Biochemist: A tyrosine in one of the target's loops meets all three CDRs of our nanobody. The target is a YdhG-like domain-containing protein from unclassified Candidatus Saccharibacteria.

Its sequence is: MHPLRPKVENIDEYLKLFPSDTQEKLEQIRTLIKESAPDTTETISYAIPCYKLGKKPVIYFAGYEKHVGIYPLPHNIDEAFEKELSSYVAGKGTLKFMLDQPLPIALIKKVILHKYAEAARNT

The starting nanobody is: QVQLQESGGGLVQAGGSLRLSCAASERTIDKYDVGWFRQAPGREREFLAQIPGDIDITYYAESVKDRTTISRDNAKNTVYLEMNNLNADDTGIYFCAAVKGESGSRPSDYKYWGQGTQVTVSS

Predicted complex (target, then binder):
Amino acid sequence: MHPLRPKVENIDEYLKLFPSDTQEKLEQIRTLIKESAPDTTETISYAIPCYKLGKKPVIYFAGYEKHVGIYPLPHNIDEAFEKELSSYVAGKGTLKFMLDQPLPIALIKKVILHKYAEAARNT
Amino acid sequence: QVQLQESGGGLVQAGGSLRLSCAASERTIDKYDVGWFRQAPGREREFLAQIPGDIDITYYAESVKDRTTISRDNAKNTVYLEMNNLNADDTGIYFCAAVKGESGSRPSDYKYWGQGTQVTVSS
């Protein structure tokens, strides 16, 4: 058997895979999504937390040894927003937030609202 | 419906490298999960690597993860598989496969398949 990732059924089980400090950061992101995009449903997709509007993925997030990630990068953003995100962009599609720093809550909320609007507009 | 075409196969010396391309018929490869598989004579198709359409997380079979890279170039509408340090066990037909929606490591997770490209590793 060659599963790609640990098998989990829901976000609560996913969170248990991590130390408590990491769980806290992931729970902060989860809470922000619930608050900012209330019509979405939580699920597991690609073995990581995902929120969907209907069948459309809106946002994914994941925990790692030293950071948490939010996926994918928002599209069609202006230069000011792109500049705000620039220090958090890793690779070609990841927003990376180090565990040894507080999460930039206002910025993450802005990302969630943008992605939620993208998903709603494209239905 | 996407059509896929692999290229880059052929004869490779042991210890060498391969770089396979999977070109899509539509300019929308980024909307599909793409996986690479291979099939040695008399064996079942073996999962090698996957790149989801939605997120910047790549997945690899444990047996090849230390020498394999999957990547996507949206401008060229192409997914690549690079593998280093080849040996005779890497001989086989290499296939790319695609699907919209969540997929994993099983061939049955994927709907669209290329014709395959032969890779032969000489020892």
């Amino acid at each position: 058997m060659h599963p790609l990732r640990p098998k989990v059924e829901n976000i609560d089980e996913y969170l248990k895979l991590f130390p408590s400090d990491t769980q806290e950061k992931l729970e902060q992101i989860r809470t922000l999504i619930k608050e900012s995009a209330p019509d979405t449903t939580e699920t597991i997709s690609y073995a990581i937390p995902c929120y969907k509007l209907g069948k459309k993925p809106v946002i994914y997030f994941a925990g790692y040894e030293k950071h948490v990630g939010i996926y994918p990068l928002p599209h069609n953003i202006d230069e000011a927003f792109e500049k705000e995100l620039s220090s958090y962009v890793a690779g070609k599609g990841t927003l990376k937030f180090m565990l040894d720093q507080p999460l930039p809550i206002a910025l993450i909320k802005k990302v969630i609202l943008h992605k939620y609007a993208e998903a709603a507009r494209n239905t | 419906q996407v059509q896929l075409q692999e290229s880059g196969g052929g004869l490779v010396q042991a210890g060498g490298s391969l770089r396979l391309s999977c070109a899509a018929s539509e300019r929308t490869i980024d909307k599909y999960d793409v996986g690479w598989f291979r099939q040695a004579p008399g064996r079942e198709r073996e999962f090698l690597a996957q790149i989801p359409g939605d997120i910047d997380i790549t997945y690899y079979a444990e047996s090849v993860k230390d020498r394999t890279t999957i990547s996507r170039d949206n401008a060229k509408n192409t997914v690549y598989l690079e593998m280093n340090n080849l040996n005779a066990d890497d001989t086989g037909i290499y296939f790319c496969a695609a699907v919209k929606g969540e997929s994993g490591s099983r061939p049955s997770d994927y709907k669209y398949w290329g014709q395959g490209t032969q890779v032969t590793v000489s020892s």

How do they fit together?

Structural biologist: That tyrosine is Y46, contacted by binder D33 in CDR1, P52, I55 and Y59 in CDR2, and E102 in CDR3. CDR2 also reaches target Y60, Y71 and K92. Numbering is sequential along each chain, with no antibody scheme. All structures and binding effects here are computed predictions, not measurements.

Biochemist: What does Y59F do?

Structural biologist: It ranks about level with the start, so Y59 stays. Removing the hydroxyl costs a hydrogen bond to the target's Y46 backbone, but the pose shifts and the ring lies against target R5, Y46 and I48. The new packing may offset the loss.

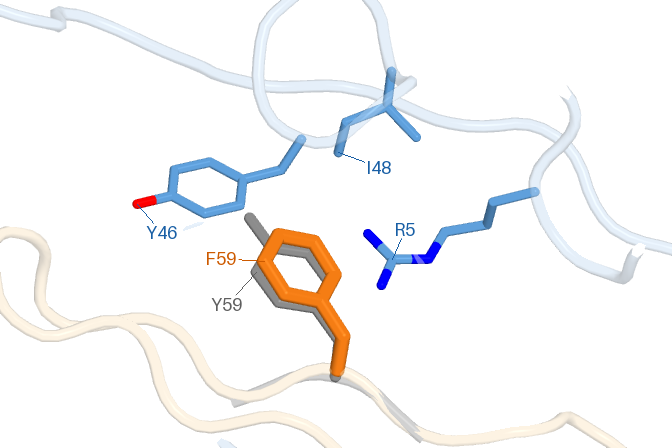
Y59F near R5, Y46 and I48, with the old binder overlaid on the new pose, the old side chain gray, the new orange and target residues blue. Here and below, any dashes link polar atoms that lie close in one sampled model; a bond that most other predictions lack is treated as absent in the text.

Biochemist: And D56G, also in CDR2?

Structural biologist: The score is essentially unchanged, and D56 is retained. Aspartate hydrogen-bonds to the target's K92 backbone and rests on G93, whereas glycine only grazes that region. Binder I57 gains contact with target I48, perhaps compensating.

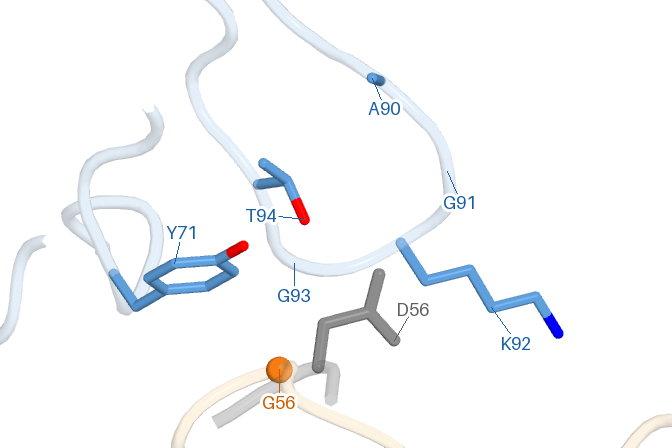
D56G beside target Y71, K92, G93 and T94.

Biochemist: What about G53R in the same loop?

Structural biologist: It is predicted to bind more tightly and becomes the parent sequence. Glycine has no stable contact, and arginine merely brushes target Y46 and P57. Nearby, binder I55 gains target I48 and binder D56 gains target Y71, so the benefit may be indirect, through the loop's shape.

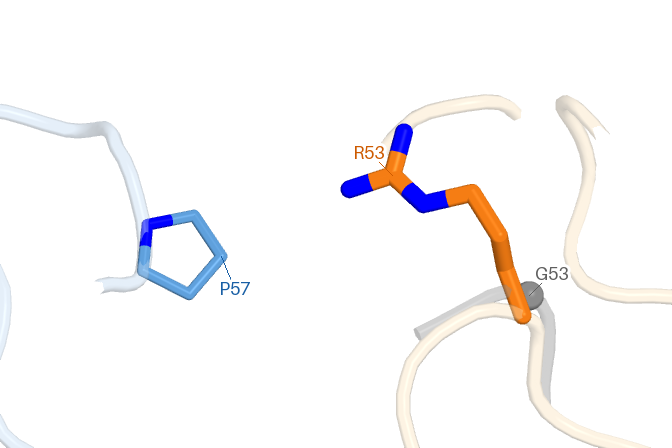
G53R with target P57.

Biochemist: How does I57L fare?

Structural biologist: It ranks lower. This CDR2 side chain keeps target Y71 but trades P3 for I48, while binder D54 loses its hold on target Y60. Moving the side chain's branch point seems to unsettle its neighbors.

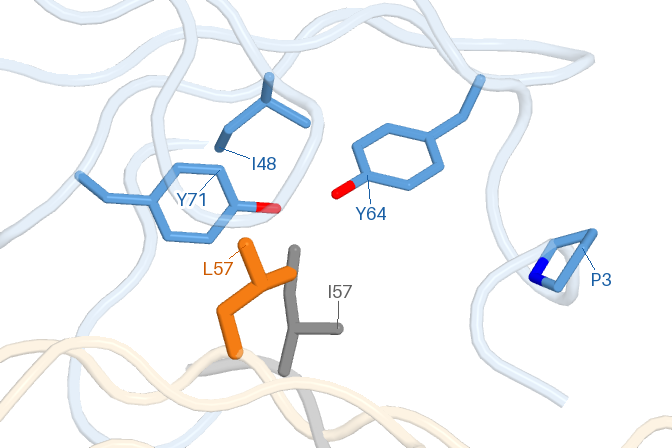
I57L among target P3, I48, Y64 and Y71.

Biochemist: And I55W?

Structural biologist: The calculation strongly disfavors it. Isoleucine nestles among target Y46, I48, Y60 and Y71, but with tryptophan the nanobody cannot be placed reliably. The double ring is probably too large for that space.

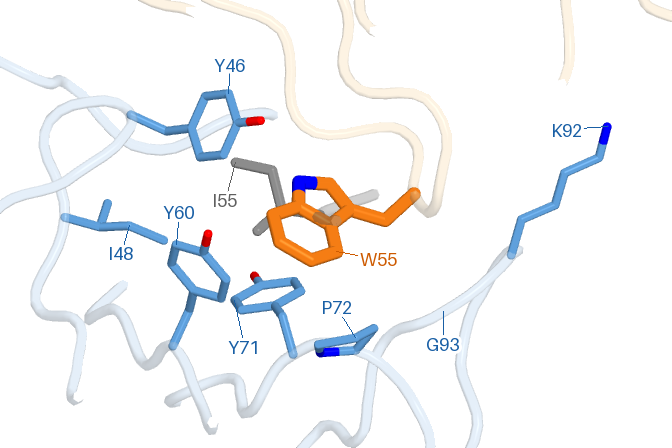
I55W with target Y46, I48, Y60 and Y71.

Biochemist: What happens with D56N?

Structural biologist: It is inferior by the score. In the parent sequence, D56 hydrogen-bonds to target T94 and the backbone of K92 and G93. Asparagine keeps only the T94 bond and loses contact with target Y71. A carboxylate, with two accepting oxygens, plausibly suits this backbone better than an amide.

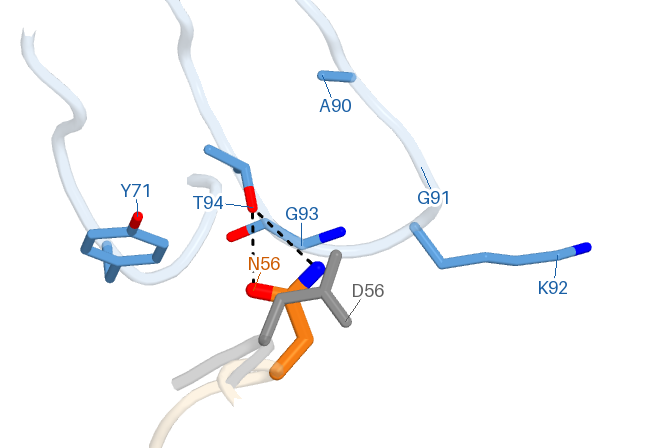
D56N beside target Y71, K92, G93 and T94.

Biochemist: And D56H?

Structural biologist: This mutant is predicted to bind more weakly. Histidine replaces the aspartate's hydrogen bonds with no lasting contact, and binder D54 lets go of target Y60. The ring apparently cannot match the carboxylate's geometry.

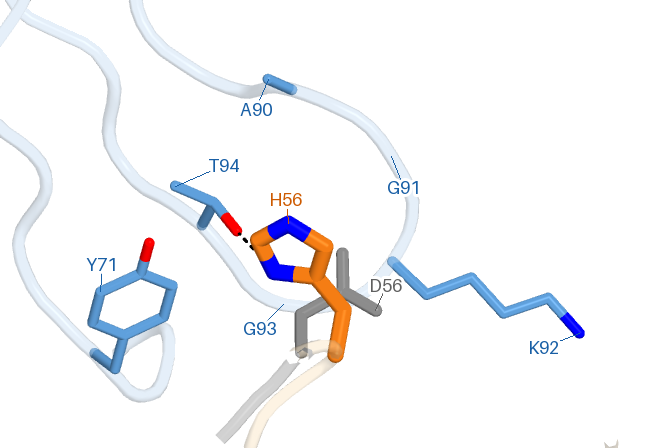
D56H beside target Y71, K92, G93 and T94.

Biochemist: What does D54L do in CDR2?

Structural biologist: It is computed to be favorable and joins the parent sequence. The hydrogen bond to target Y60 goes, but leucine still lies against that residue and also reaches target P57. Proline and tyrosine rings offer nonpolar surface, which probably suits leucine better than a charge.

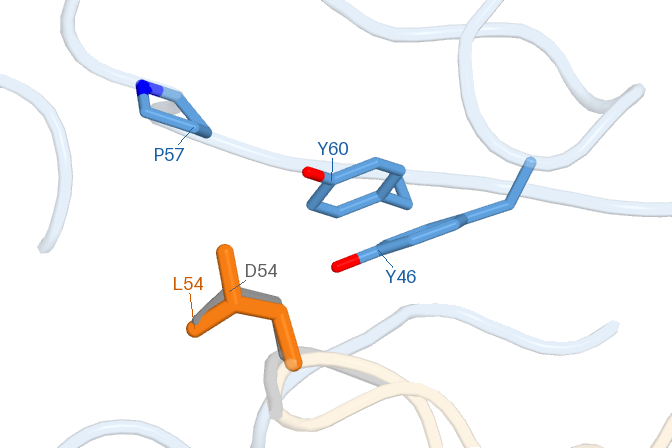
D54L near target Y46, P57 and Y60.

Biochemist: And S103G+S105G, in CDR3?

Structural biologist: The pair ranks higher and is carried forward. Position 103 only skims the target before and after, and 105 has no persistent contact either way. Binder E102 gains packing against target S45 and a hydrogen bond to the Y46 backbone, while losing a salt bridge to target K52. Flexibility may let the loop settle differently, though neither mutation can be credited alone.

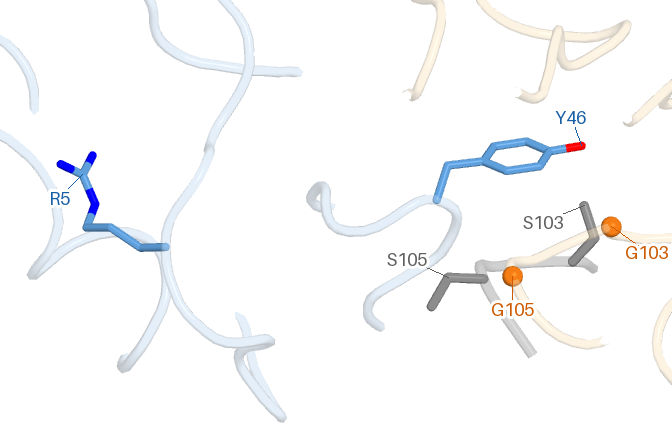
S103G+S105G with target R5 and Y46.

Biochemist: How about I55V?

Structural biologist: It is superior by the score, so valine stays. One carbon smaller, it gives up target I48 but keeps Y46, Y60 and Y71, and binder D56 now also presses against target K92. The smaller side chain may let the loop seat more closely.

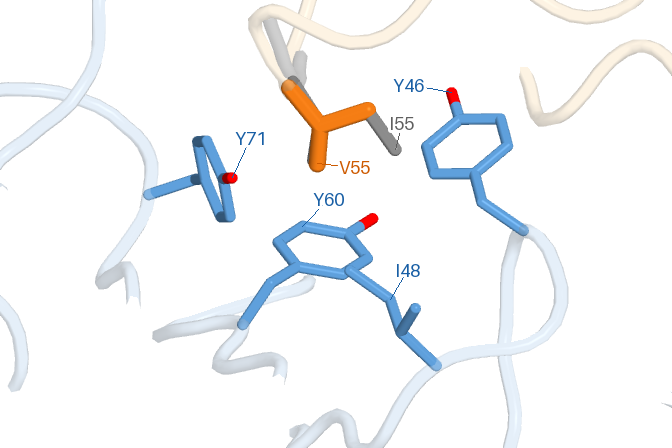
I55V among target Y46, I48, Y60 and Y71.

Biochemist: What does I57Y give?

Structural biologist: A mutant that ranks far lower. Tyrosine leaves target P3 and Y71 for I48 and Y64, and binder D56 loses its packing with target K92 and its bond to the G93 backbone. The ring's bulk likely pulls that neighbor out of position.

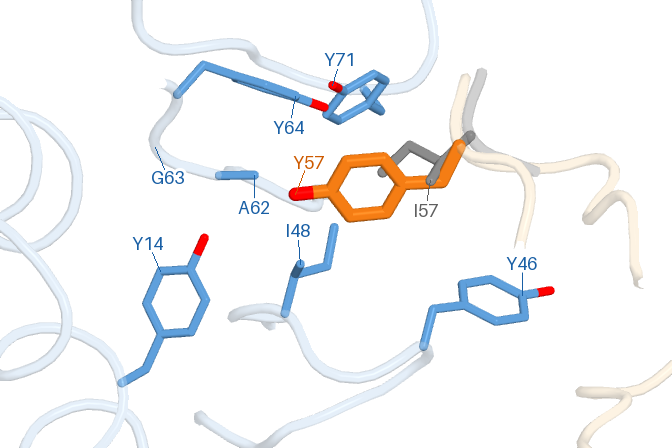
I57Y with target Y46, I48, Y64 and Y71.

Biochemist: And L54I+I57L?

Structural biologist: The combination is computed to be unfavorable. I54 adds target Y46 and P72 to its contacts, while L57 keeps target Y71 but loses P3. Since I57L alone also ranks lower, it may be responsible, but the separate effect of L54I is unknown.

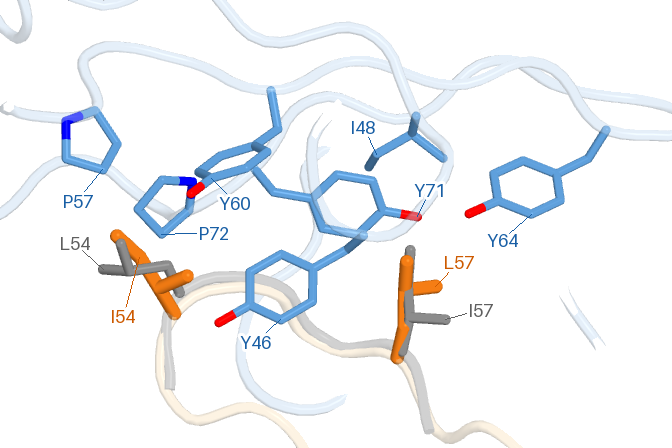
L54I+I57L with target Y46, P57, Y60, Y71 and P72.

Biochemist: What about D56G on the current parent sequence?

Structural biologist: Here it is predicted to bind far more weakly. D56 now lies against target Y71, K92 and G93 and hydrogen-bonds to K92, G93 and T94, whereas glycine makes only glancing contact. The same mutation is neutral in the starting design, which suggests that the interface has come to depend on this aspartate.

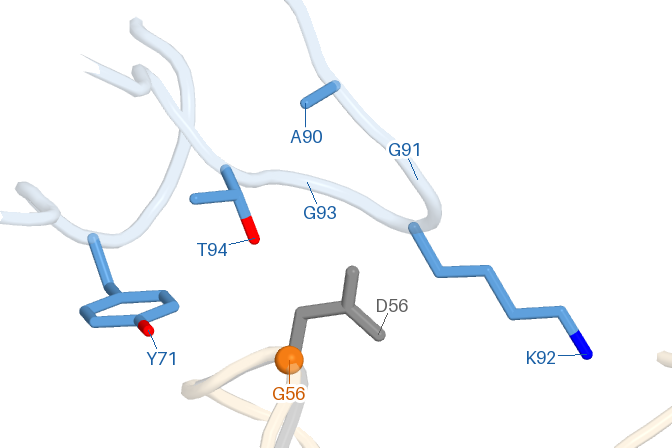
D56G beside target Y71, K92, G93 and T94.

Biochemist: And D56F?

Structural biologist: It is heavily disfavored by the calculation. Phenylalanine still touches target K92 and G93 but makes none of the aspartate's hydrogen bonds. Packing alone appears to be a poor substitute here.

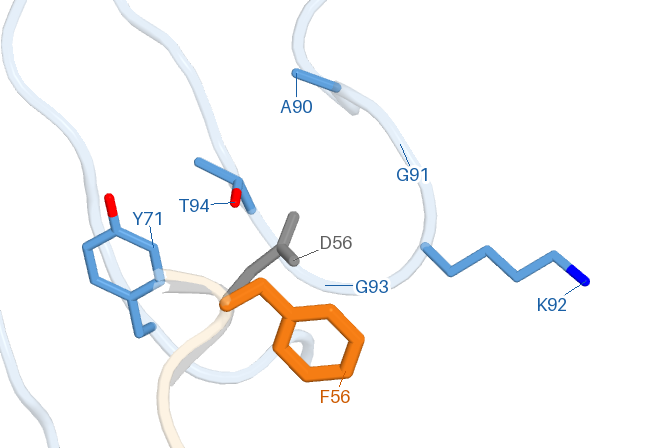
D56F beside target Y71, K92, G93 and T94.

Biochemist: How does R53I compare?

Structural biologist: It ranks about the same, and R53 remains. Arginine hardly reaches target Y46, and isoleucine finds no steady partner. The gain from G53R may therefore owe more to replacing a flexible glycine than to adding a charge.

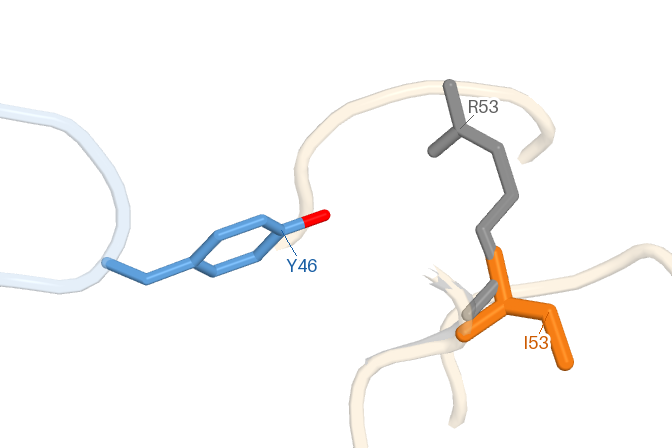
R53I with target Y46.

Biochemist: What about P52N?

Structural biologist: It is far inferior by the score. Proline sits against target Y46, and the asparagine mutant yields no dependable binding arrangement. Proline may supply both a nonpolar face and a restraint on CDR2, but there are no new contacts to confirm that.

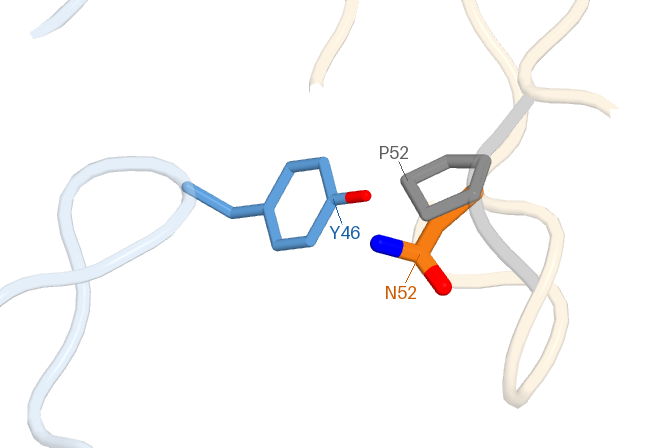
P52N with target Y46.

Biochemist: And V55Y?

Structural biologist: It ranks much lower. Tyrosine keeps target Y60 but exchanges Y46 and Y71 for P72. The nanobody shifts, and binder L54 comes away from target P57 and Y60. As with tryptophan, the space seems too tight for an aromatic ring.

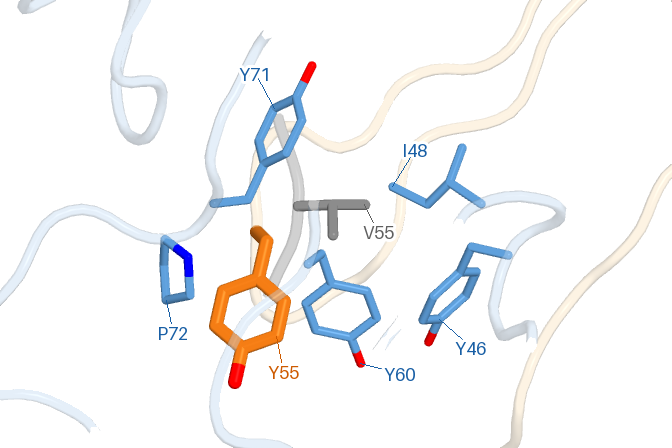
V55Y among target Y46, Y60, Y71 and P72.

Biochemist: Which design comes out best overall?

Structural biologist: G53R+D54L+I55V+S103G+S105G, which ranks far higher than the start and has a confidently predicted interface.

Its sequence is: QVQLQESGGGLVQAGGSLRLSCAASERTIDKYDVGWFRQAPGREREFLAQIPRLVDITYYAESVKDRTTISRDNAKNTVYLEMNNLNADDTGIYFCAAVKGEGGGRPSDYKYWGQGTQVTVSS

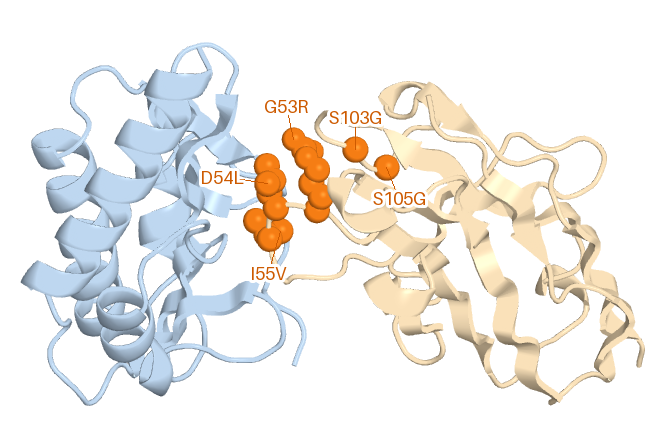
The final complex, with the target pale blue, the binder pale orange and side chains that differ from the start as orange spheres.

Biochemist: So what does this target want from a binder?

Structural biologist: The predictions favor a largely nonpolar CDR2 with one polar anchor. Binder P52 meets target Y46, L54 covers target P57 and Y60, a small branched V55 fits among the target's tyrosines, and I57 meets target P3 and Y71. The anchor is binder D56, hydrogen-bonded to target K92, G93 and T94. Binder D33, Y59 and E102 add hydrogen bonds around target Y46.

Away from the main contacts, the calculation favors arginine or isoleucine at binder position 53, and glycines together at 103 and 105. It argues against aromatic rings at 55 or 57, leucine at 57, asparagine at 52, and replacing D56 once its hydrogen-bond network has formed.